# Reading a minibinder interface on a PKD domain-containing protein

The target is a PKD domain-containing protein from Actinomycetes, and the sequence shown may be just one domain of it.

Target: MKKAMGERFDDSFRLWYYDNADHLEGPVTGTKASRIVEYTGFLQQALRDVSAWAEKGIRPNPSTRYELSGGQVAVPAKAAARRGVQPVVDLTANGADRIDVRAGETVTFKAEIQVPPGAGKVVSTEWDFRGEGAFDARPFGPVRRSVEVMTTFTYDTPGTYIAALRATAQRDGNAQTPFARMPNLGRARVTVH

The binder is a 63-residue minibinder.

Starting design: RRRRRRYKMGIILVPFTDDDDDSERLERILEFAEDLADALDDDDDDDDDDVVVMIVLVSLSSS

In silico complex, binder last:
């Protein structure tokens, strides 16, 4: 039986895929923050985990599963199947990824946030309804690996908006530390007429 | 239908020791990482889209 490609046939390394992550060091500012997350927390977690692996034999979370389809990388939609360490954020506006509404109509946003098993818990959620990179933190309930949130927003001005939810996980569920914070984004497009 | 702008990053964790036997393992890991980076890199050379693939190797000597 021929083994599939990937790192799970050779337990010599781990590969963690990070969606929405830029390779530039430092804070992501401006409107880019609705599309890009910082990678510093990913690197901090990787350094901690590789150290524990080398020194104590504690294996890191499994490598991210991926497939190549049509020249593009595809990863599973669910965090437990995707693996790695990055939280997965599924955001919908009125139940869809893209909607058309009229100015003054209330949009219902729902998000499902899942941290891969062993990768920690959700410690913050932040919303940017207009794609301007201006995120406001909002309550999300208890610190857990899986979190669902729902909110509403009304757009008064016609335009196309990319609404974003930025969810951050932390391995120990510690919301107070600046270290090893692992963000991801969910986005929904709202065209307002 | 055009390419969507995607920012993607990979981090590879390698538990290294100061053992010469690890050099062949590292070489295979680097070959795998290079093949994966090639697979992630779109062969379309249109400069409009920033599909950025970065592989960061993290290794720590224990001695």
């Amino acid at each position: 039986m021929k083994k599939a490609m990937g790192e799970r046939f050779d337990d010599s390394f781990r590969l963690w895929y990070y969606d929405n992550a830029d390779h530039l060091e430092g804070p992501v500012t401006g409107t880019k923050a609705s599309r890009i997350v910082e990678y510093t927390g990913f690197l901090q977690q990787a350094l901690r985990d590789v150290s524990a692996w080398a020194e104590k034999g504690i294996r890191p979370n499994p490598s991210t599963r991926y497939e190549l389809s049509g020249g593009q990388v595809a990863v599973p939609a669910k965090a437990a199947a995707r693996r790695g360490v990055q939280p997965v954020v599924d955001l919908t506006a009125n139940g869809a990824d893209r909607i058309d509404v009229r100015a003054g109509e209330t949009v219902t946003f729902k998000a499902e946030i899942q941290v891969p098993p062993g990768a920690g818990k959700v410690v913050s959620t932040e919303w940017d309804f207009r794609g301007e990179g201006a995120f406001d933190a909002r309550p999300f309930g208890p610190v857990r690996r899986s979190v669902e949130v729902m909110t509403t927003f009304t757009y008064d001005t016609p335009g196309t908006y990319i609404a974003a939810l930025r969810a951050t996980a932390q391995r120990d569920g510690n919301a107070q530390t600046p270290f090893a914070r692992m963000p991801n984004l969910g986005r929904a497009r709202v065209t307002v007429h | 239908r055009r390419r969507r702008r995607r920012y993607k990053m990979g981090i590879i964790l390698v538990p290294f020791t100061d053992d010469d036997d690890d050099s062949e393992r590292l070489e295979r890991i680097l070959e795998f990482a290079e093949d994966l980076a090639d697979a992630l890199d779109d062969d379309d050379d249109d400069d409009d889209d920033d599909v950025v693939v970065m592989i960061v190797l993290v290794s720590l000597s224990s001695s």

The site includes a target strand running from Arg14 to Asp19, a helical face from Tyr39 to Glu55, and neighboring loops. All the structures and binding outcomes here are computed predictions, not experimental measurements.

Each mutant is built on and compared with the reference, the best design so far. At first that is the starting design, which cannot be placed reliably on the target.

## p.Tyr7Phe + p.Leu13Asn + p.Val52Leu

What do three substitutions in the binder's two strands do?

Result: The calculation is essentially indifferent, and the reference stays. Neither design docks convincingly, so there are no dependable contacts to compare.

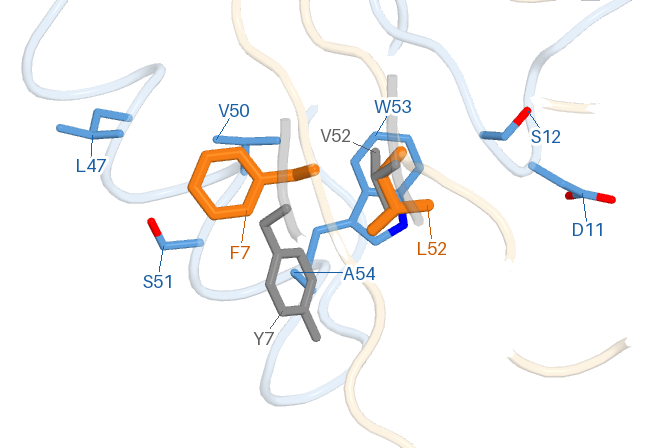
p.Tyr7Phe and p.Val52Leu near target Leu47, Val50 and Trp53, with the old binder laid onto the new pose; old side chains are gray, new ones orange and target residues blue. These views use one predicted model apiece and draw its polar contacts as dashes; the text counts only contacts that most of the models share.

## p.Lys8Glu

What does reversing a charge in the first strand do?

Result: The calculation favors this mutant, which becomes the reference. A credible complex appears, with Glu8 lying against target Tyr17 and making a backbone-to-backbone hydrogen bond with target Ala21. Such bonds can hold a strand in register, which may help settle the binder.

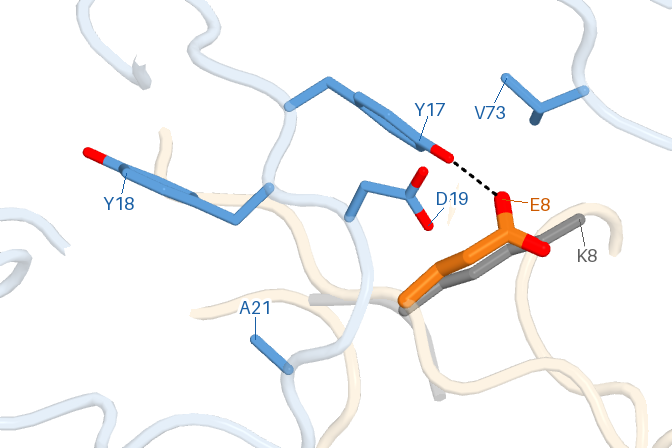
p.Lys8Glu with target Tyr17, Asp19 and Ala21.

## p.Val56Ile + p.Leu60Lys

How do a larger second-strand residue and a charged loop residue fare?

Result: The pair is favored and carried forward. Ile56 touches target Leu47, as valine did. Lys60 keeps leucine's contact with target Glu55 but loses Ala54, while the backbone of binder Ser61 gains a hydrogen bond to Glu55. Lysine plausibly suits this acidic neighborhood, though neither substitution is tested alone.

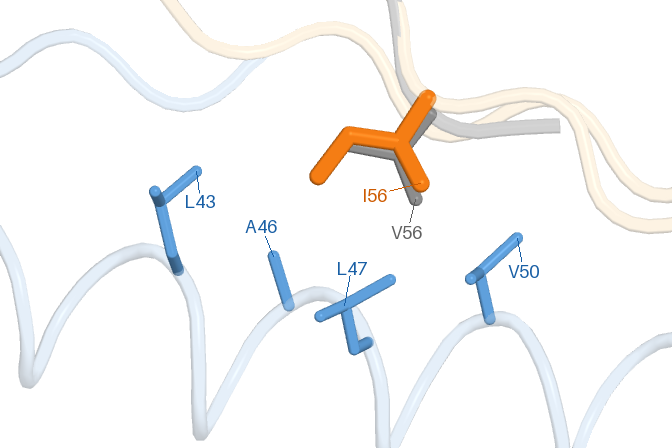
p.Val56Ile with target Leu43, Leu47 and Val50.

## p.Glu8Tyr + p.Leu40Ile

What about an aromatic ring at position 8 and a β-branched residue in the helix?

Result: This combination is disfavored. Glu8, in the current reference, hydrogen-bonds to target Tyr17 while sitting near the like charge of Asp19. Tyr8 gives up that bond, keeps the Ala21 backbone link and reaches Val73. Ile40 retains leucine's Val73 contact but loses Tyr17, and binder Met54 leaves target Tyr39. Either substitution could be responsible.

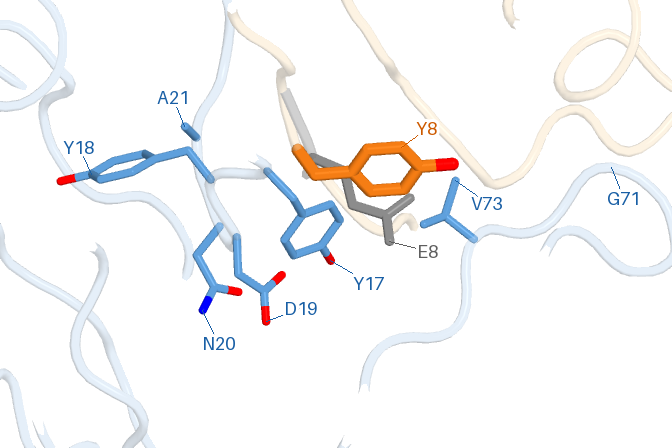
p.Glu8Tyr with target Tyr17, Ala21 and Val73.

## p.Glu8Lys

What happens when lysine returns to position 8?

Result: The calculation disfavors the reversal. Lys8 still rests against target Tyr17 but loses the hydrogen bonds to Tyr17 and Ala21. Those losses appear to outweigh removing a negative charge from beside Asp19.

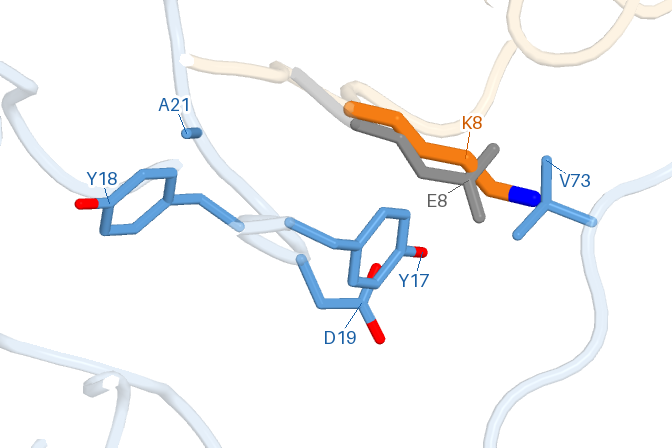
p.Glu8Lys with target Tyr17, Asp19 and Ala21.

## p.Pro15Leu + p.Asp48Trp + p.Met54Tyr

How does the binder respond to three bulkier side chains?

Result: They are strongly disfavored, and no reliable complex remains. In the reference, Pro15 meets target Trp53 and Ala54, Asp48 forms a salt bridge with Lys32, and Met54 touches His23 and Tyr39. With all three changed, the cause is unresolved.

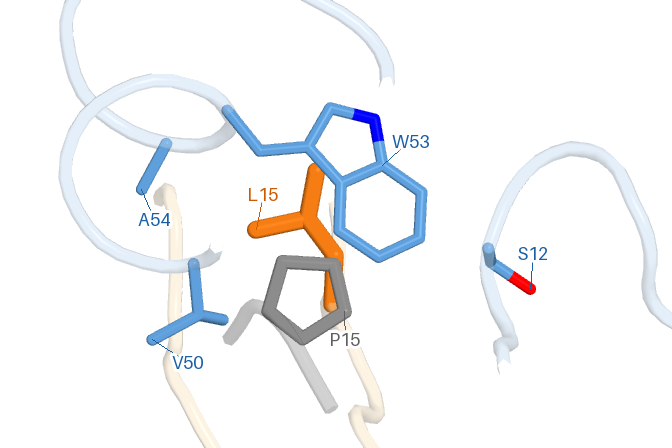
p.Pro15Leu with target Val50, Trp53 and Ala54.

## p.Arg6Tyr + p.Phe32Leu + p.Asp49Asn

What follows from changing a strand, the helix and a loop together?

Result: The mutant is heavily disfavored, and its placement becomes uncertain. Arg6 only grazed the target and Asp49 had no stable partner, but Phe32 nestled among target Phe9, Phe13, Leu15 and Tyr66. Losing that ring from a largely aromatic patch is the likeliest cause, though it is not isolated.

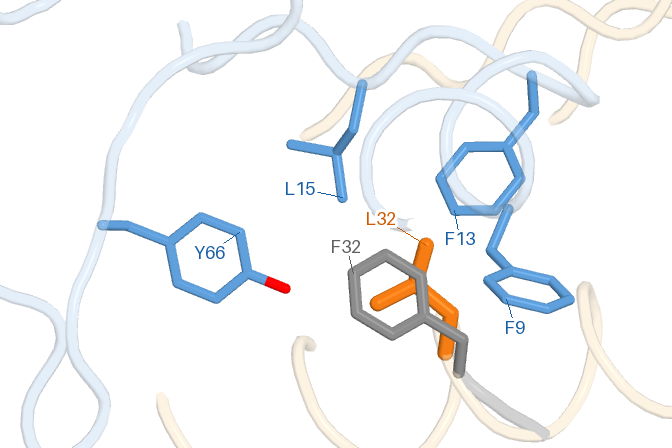
p.Phe32Leu with target Phe9, Phe13, Leu15 and Tyr66.

## p.Asp48Leu

What does a hydrophobic residue do in the acidic loop?

Result: Leucine is disfavored. Asp48 paired with target Lys32, despite the nearby negative charge of Asp22, whereas Leu48 finds no lasting partner. The lost salt bridge may matter, but contacts also shift elsewhere, including binder Ile56 leaving target Leu47.

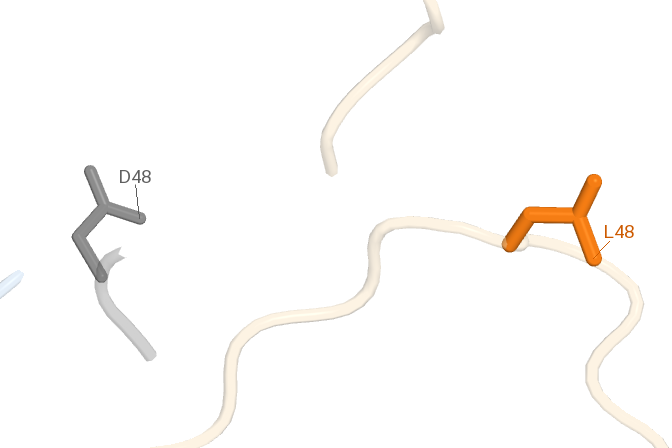
p.Asp48Leu, with the old binder laid onto the new pose and no target residue close enough to draw.

## p.Ile12Met + p.Leu40Ile

What comes of exchanging two hydrophobic residues for others?

Result: The calculation has no real preference, so the reference stays. Ile12 touched target Phe13 and Leu15, and Leu40 touched Tyr17 and Val73. Neither replacement keeps a steady contact, but the binder adopts a different pose, so the tie says little about the original interface.

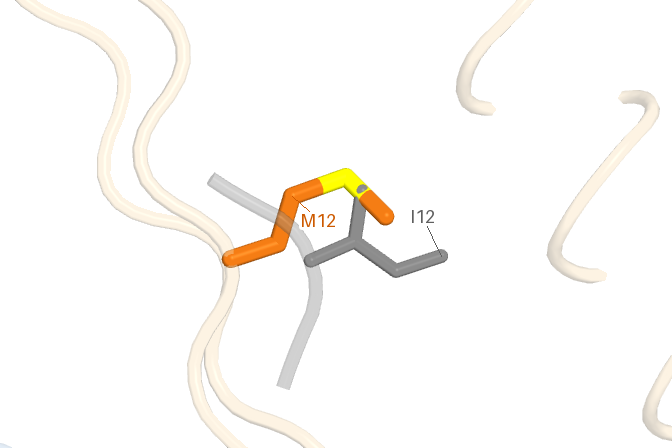
p.Ile12Met, with the old binder laid onto the new pose and no target residue near enough to show.

## p.Arg6Glu + p.Phe16Thr + p.Phe32Ile

How does a charge reversal fare alongside the removal of two rings?

Result: The calculation strongly disfavors the set, and the binder has no dependable placement. Arg6 only brushed target Tyr17 and Asp19, and Phe16 only brushed Ala54. Suspicion again falls on losing Phe32 from its hydrophobic patch, again without a single substitution to confirm it.

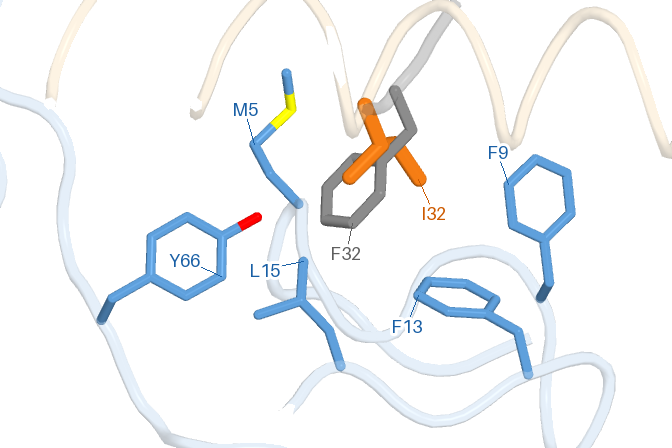
p.Phe32Ile with target Phe9, Phe13, Leu15 and Tyr66.

## p.Met9Glu + p.Arg25Leu + p.Ser61Leu

What if the first strand gains a charge while two polar residues become leucine?

Result: This mutant is disfavored and cannot be docked with confidence. Met9 bonded to the backbone of target Tyr18 and lay among Tyr18, Ala21, Asp22 and Tyr39, a setting that probably suits a carboxylate poorly. Arg25 and Ser61 also made hydrogen bonds, to target Ser12 and Glu55 respectively, so any of the three could matter.

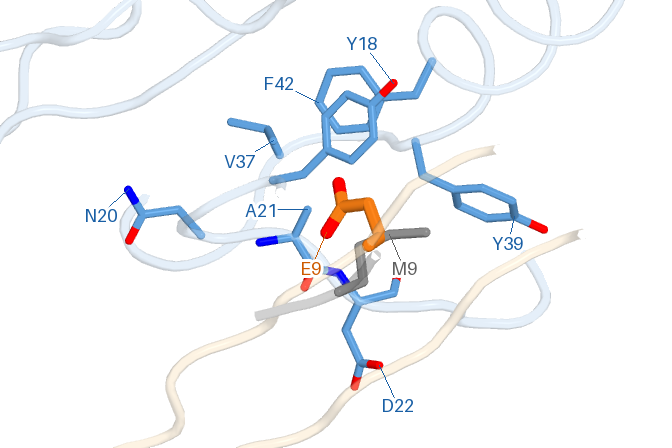
p.Met9Glu with target Tyr18, Asp22 and Tyr39, the mutant laid onto the earlier pose.

## p.Glu8Asp + p.Leu36Met + p.Lys60Ser

What do a shorter acid, a methionine and a serine do together?

Result: The calculation disfavors them. Asp8 keeps the hydrogen bond to target Tyr17 but loses the Ala21 backbone link. Met36 retains Tyr66 but drops Leu15. Ser60 only skims Glu55, and binder Ser61 loses its bond to that residue. Several small losses may be adding up.

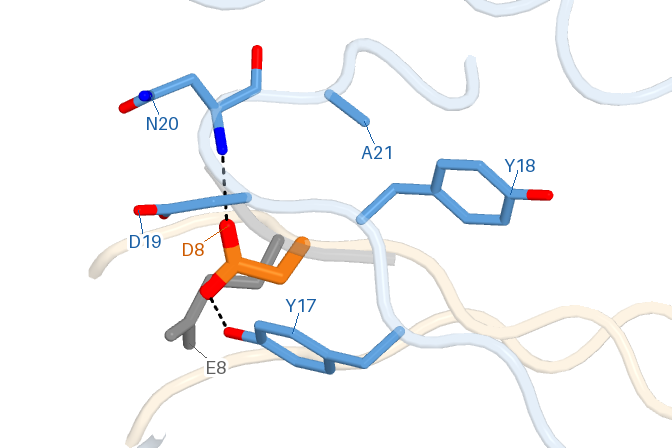
p.Glu8Asp with target Tyr17, Asp19 and Ala21.

## p.Glu8Lys + p.Asp48Glu

How does Lys8 fare with a longer acid in the loop?

Result: The pair is disfavored. Lys8 again lacks the hydrogen bonds to target Tyr17 and Ala21, and Glu48 makes only glancing contact with Lys32 in place of the salt bridge. Since Lys8 alone is disfavored, the cost of Glu48 is unclear.

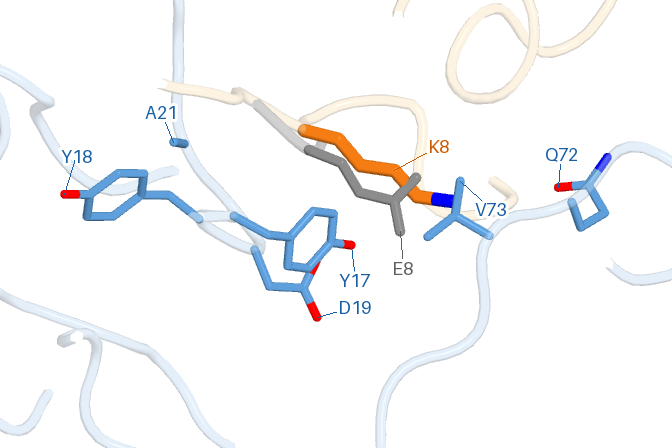
p.Glu8Lys with target Tyr17, Ala21 and Val73.

## p.Pro15Val

What does valine do in place of the first strand's proline?

Result: This single substitution is strongly disfavored. Pro15 sat against target Trp53 and Ala54, and with valine no trustworthy pose remains. The earlier mutant carrying Leu15 behaved likewise, suggesting that proline's ring shape or backbone restraint matters beyond simple hydrophobicity.

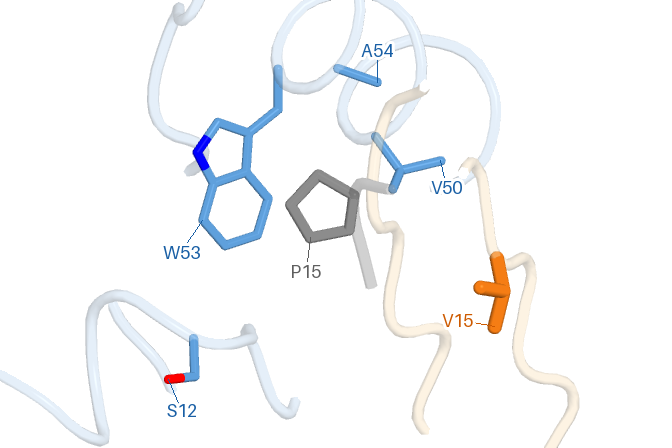
p.Pro15Val with target Val50, Trp53 and Ala54, the mutant laid onto the earlier pose.

## p.Gly10Ile

What happens when a strand glycine gains a side chain?

Result: The calculation strongly favors isoleucine, giving a new reference. Gly10 hardly reached target Trp16, whereas Ile10 settles against Leu15 and Tyr17. It probably fills empty hydrophobic space, and β-branched residues also suit strands better than glycine does. Other contacts rearrange: binder Pro15 gains target Val50, while binder Leu36 trades Leu15 for Leu68.

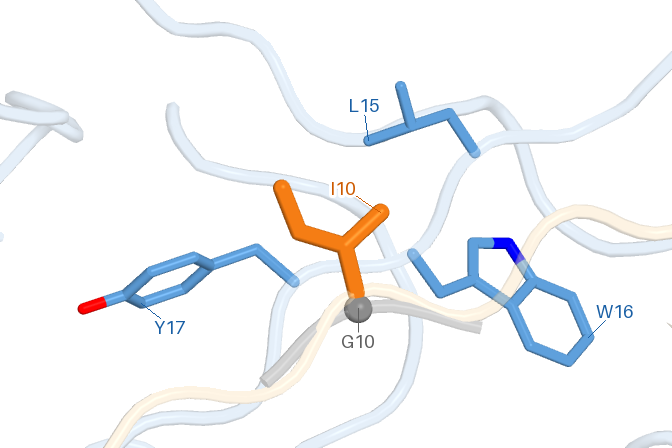
p.Gly10Ile with target Leu15, Trp16 and Tyr17.

## p.Arg1Gly + p.Asp43Gly

What is the effect of replacing two charged loop residues with glycine?

Result: The calculation registers little change, and the reference is kept. Neither position engages the target consistently, before or after, which fits the neutral outcome.

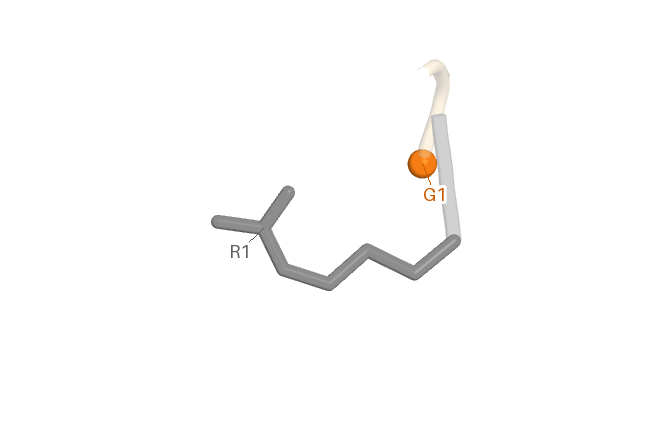
p.Arg1Gly, with no target residue close enough to draw.

## p.Glu8Ile + p.Arg25Lys + p.Val52Thr

How does isoleucine at position 8 fare with two conservative substitutions?

Result: The trio is favored and becomes the reference. Ile8 gives up the hydrogen bond to target Tyr17 but still leans on that residue, keeps the Ala21 backbone link, adds Val73 and removes the charge beside Asp19. Lys25 preserves arginine's bond to the Ser12 backbone, while Thr52 touches His23 more lightly than valine did. Binder Asp47 also gains a bond to target Gln72.

Ile8 is a plausible contributor, but it is not tested alone. Tyr8 made similar contacts in a disfavored mutant, so these cannot fully explain the gain.

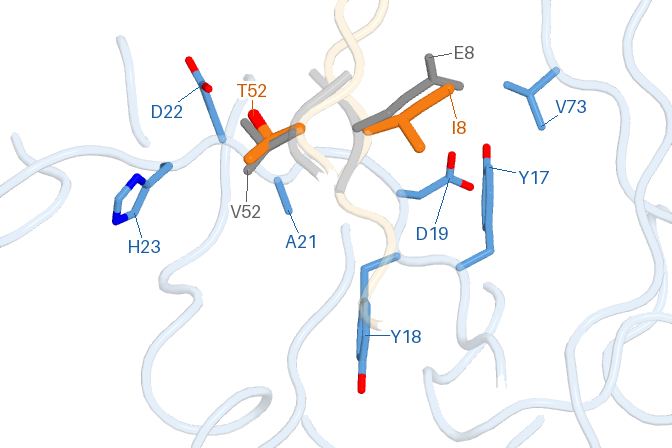
p.Glu8Ile and p.Val52Thr with target Tyr17, Ala21, His23 and Val73.

## p.Thr17Tyr + p.Asp45Asn

What do a tyrosine and an asparagine do in the binder's loops?

Result: The mutant is neither favored nor disfavored, and the reference stands. Tyr17 of the binder improves on threonine's faint contact with target Ala54 and hydrogen-bonds to the Trp53 backbone. However, Asn45 loses a slight contact with Gly70, binder Pro15 leaves Val50, and binder Lys25 loses its Ser12 bond. Gains and losses may cancel.

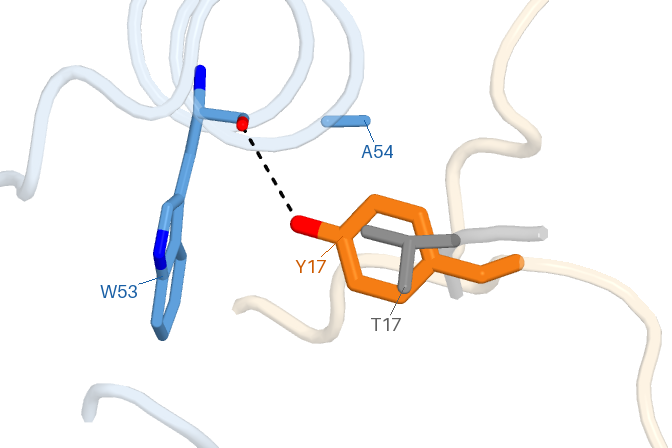
p.Thr17Tyr with target Trp53 and Ala54.

## What this target wants from a binder

The best design carries p.Lys8Ile + p.Gly10Ile + p.Arg25Lys + p.Val52Thr + p.Val56Ile + p.Leu60Lys. The calculation favors it strongly over the start and predicts its interface with confidence.

Final design: RRRRRRYIMIIILVPFTDDDDDSEKLERILEFAEDLADALDDDDDDDDDDVTVMIILVSKSSS

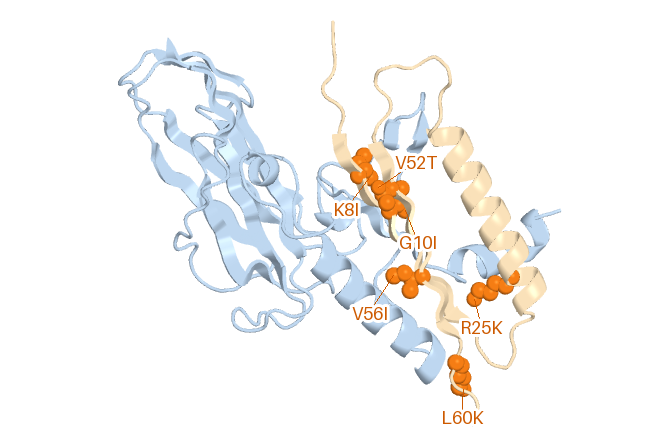
The whole final complex, with the target pale blue, the binder pale orange and side chains that differ from the start as orange spheres.

Above all, the predictions favor a hydrophobic binder strand paired with the target's own. Binder Tyr7, Ile8, Met9, Ile11 and Leu13 make backbone hydrogen bonds along target Arg14 to Ala21. The clearest side-chain preferences are isoleucine over glycine at binder position 10, against target Leu15, and proline at 15, against Val50, Trp53 and Ala54.

Evidence from combined substitutions also supports an aromatic ring at binder position 32, among target Phe9, Phe13 and Leu15, and uncharged, nonpolar side chains at 8 and 9. At the edges, the favored design has Lys25 at target Ser12, Lys60 and Ser61 at Glu55, and an acidic loop beside Gly70 to Val73.

The predictions argue against lysine at binder position 8, valine at 15 and leucine at 48, and more tentatively against replacing Phe32 or putting a charge at 9.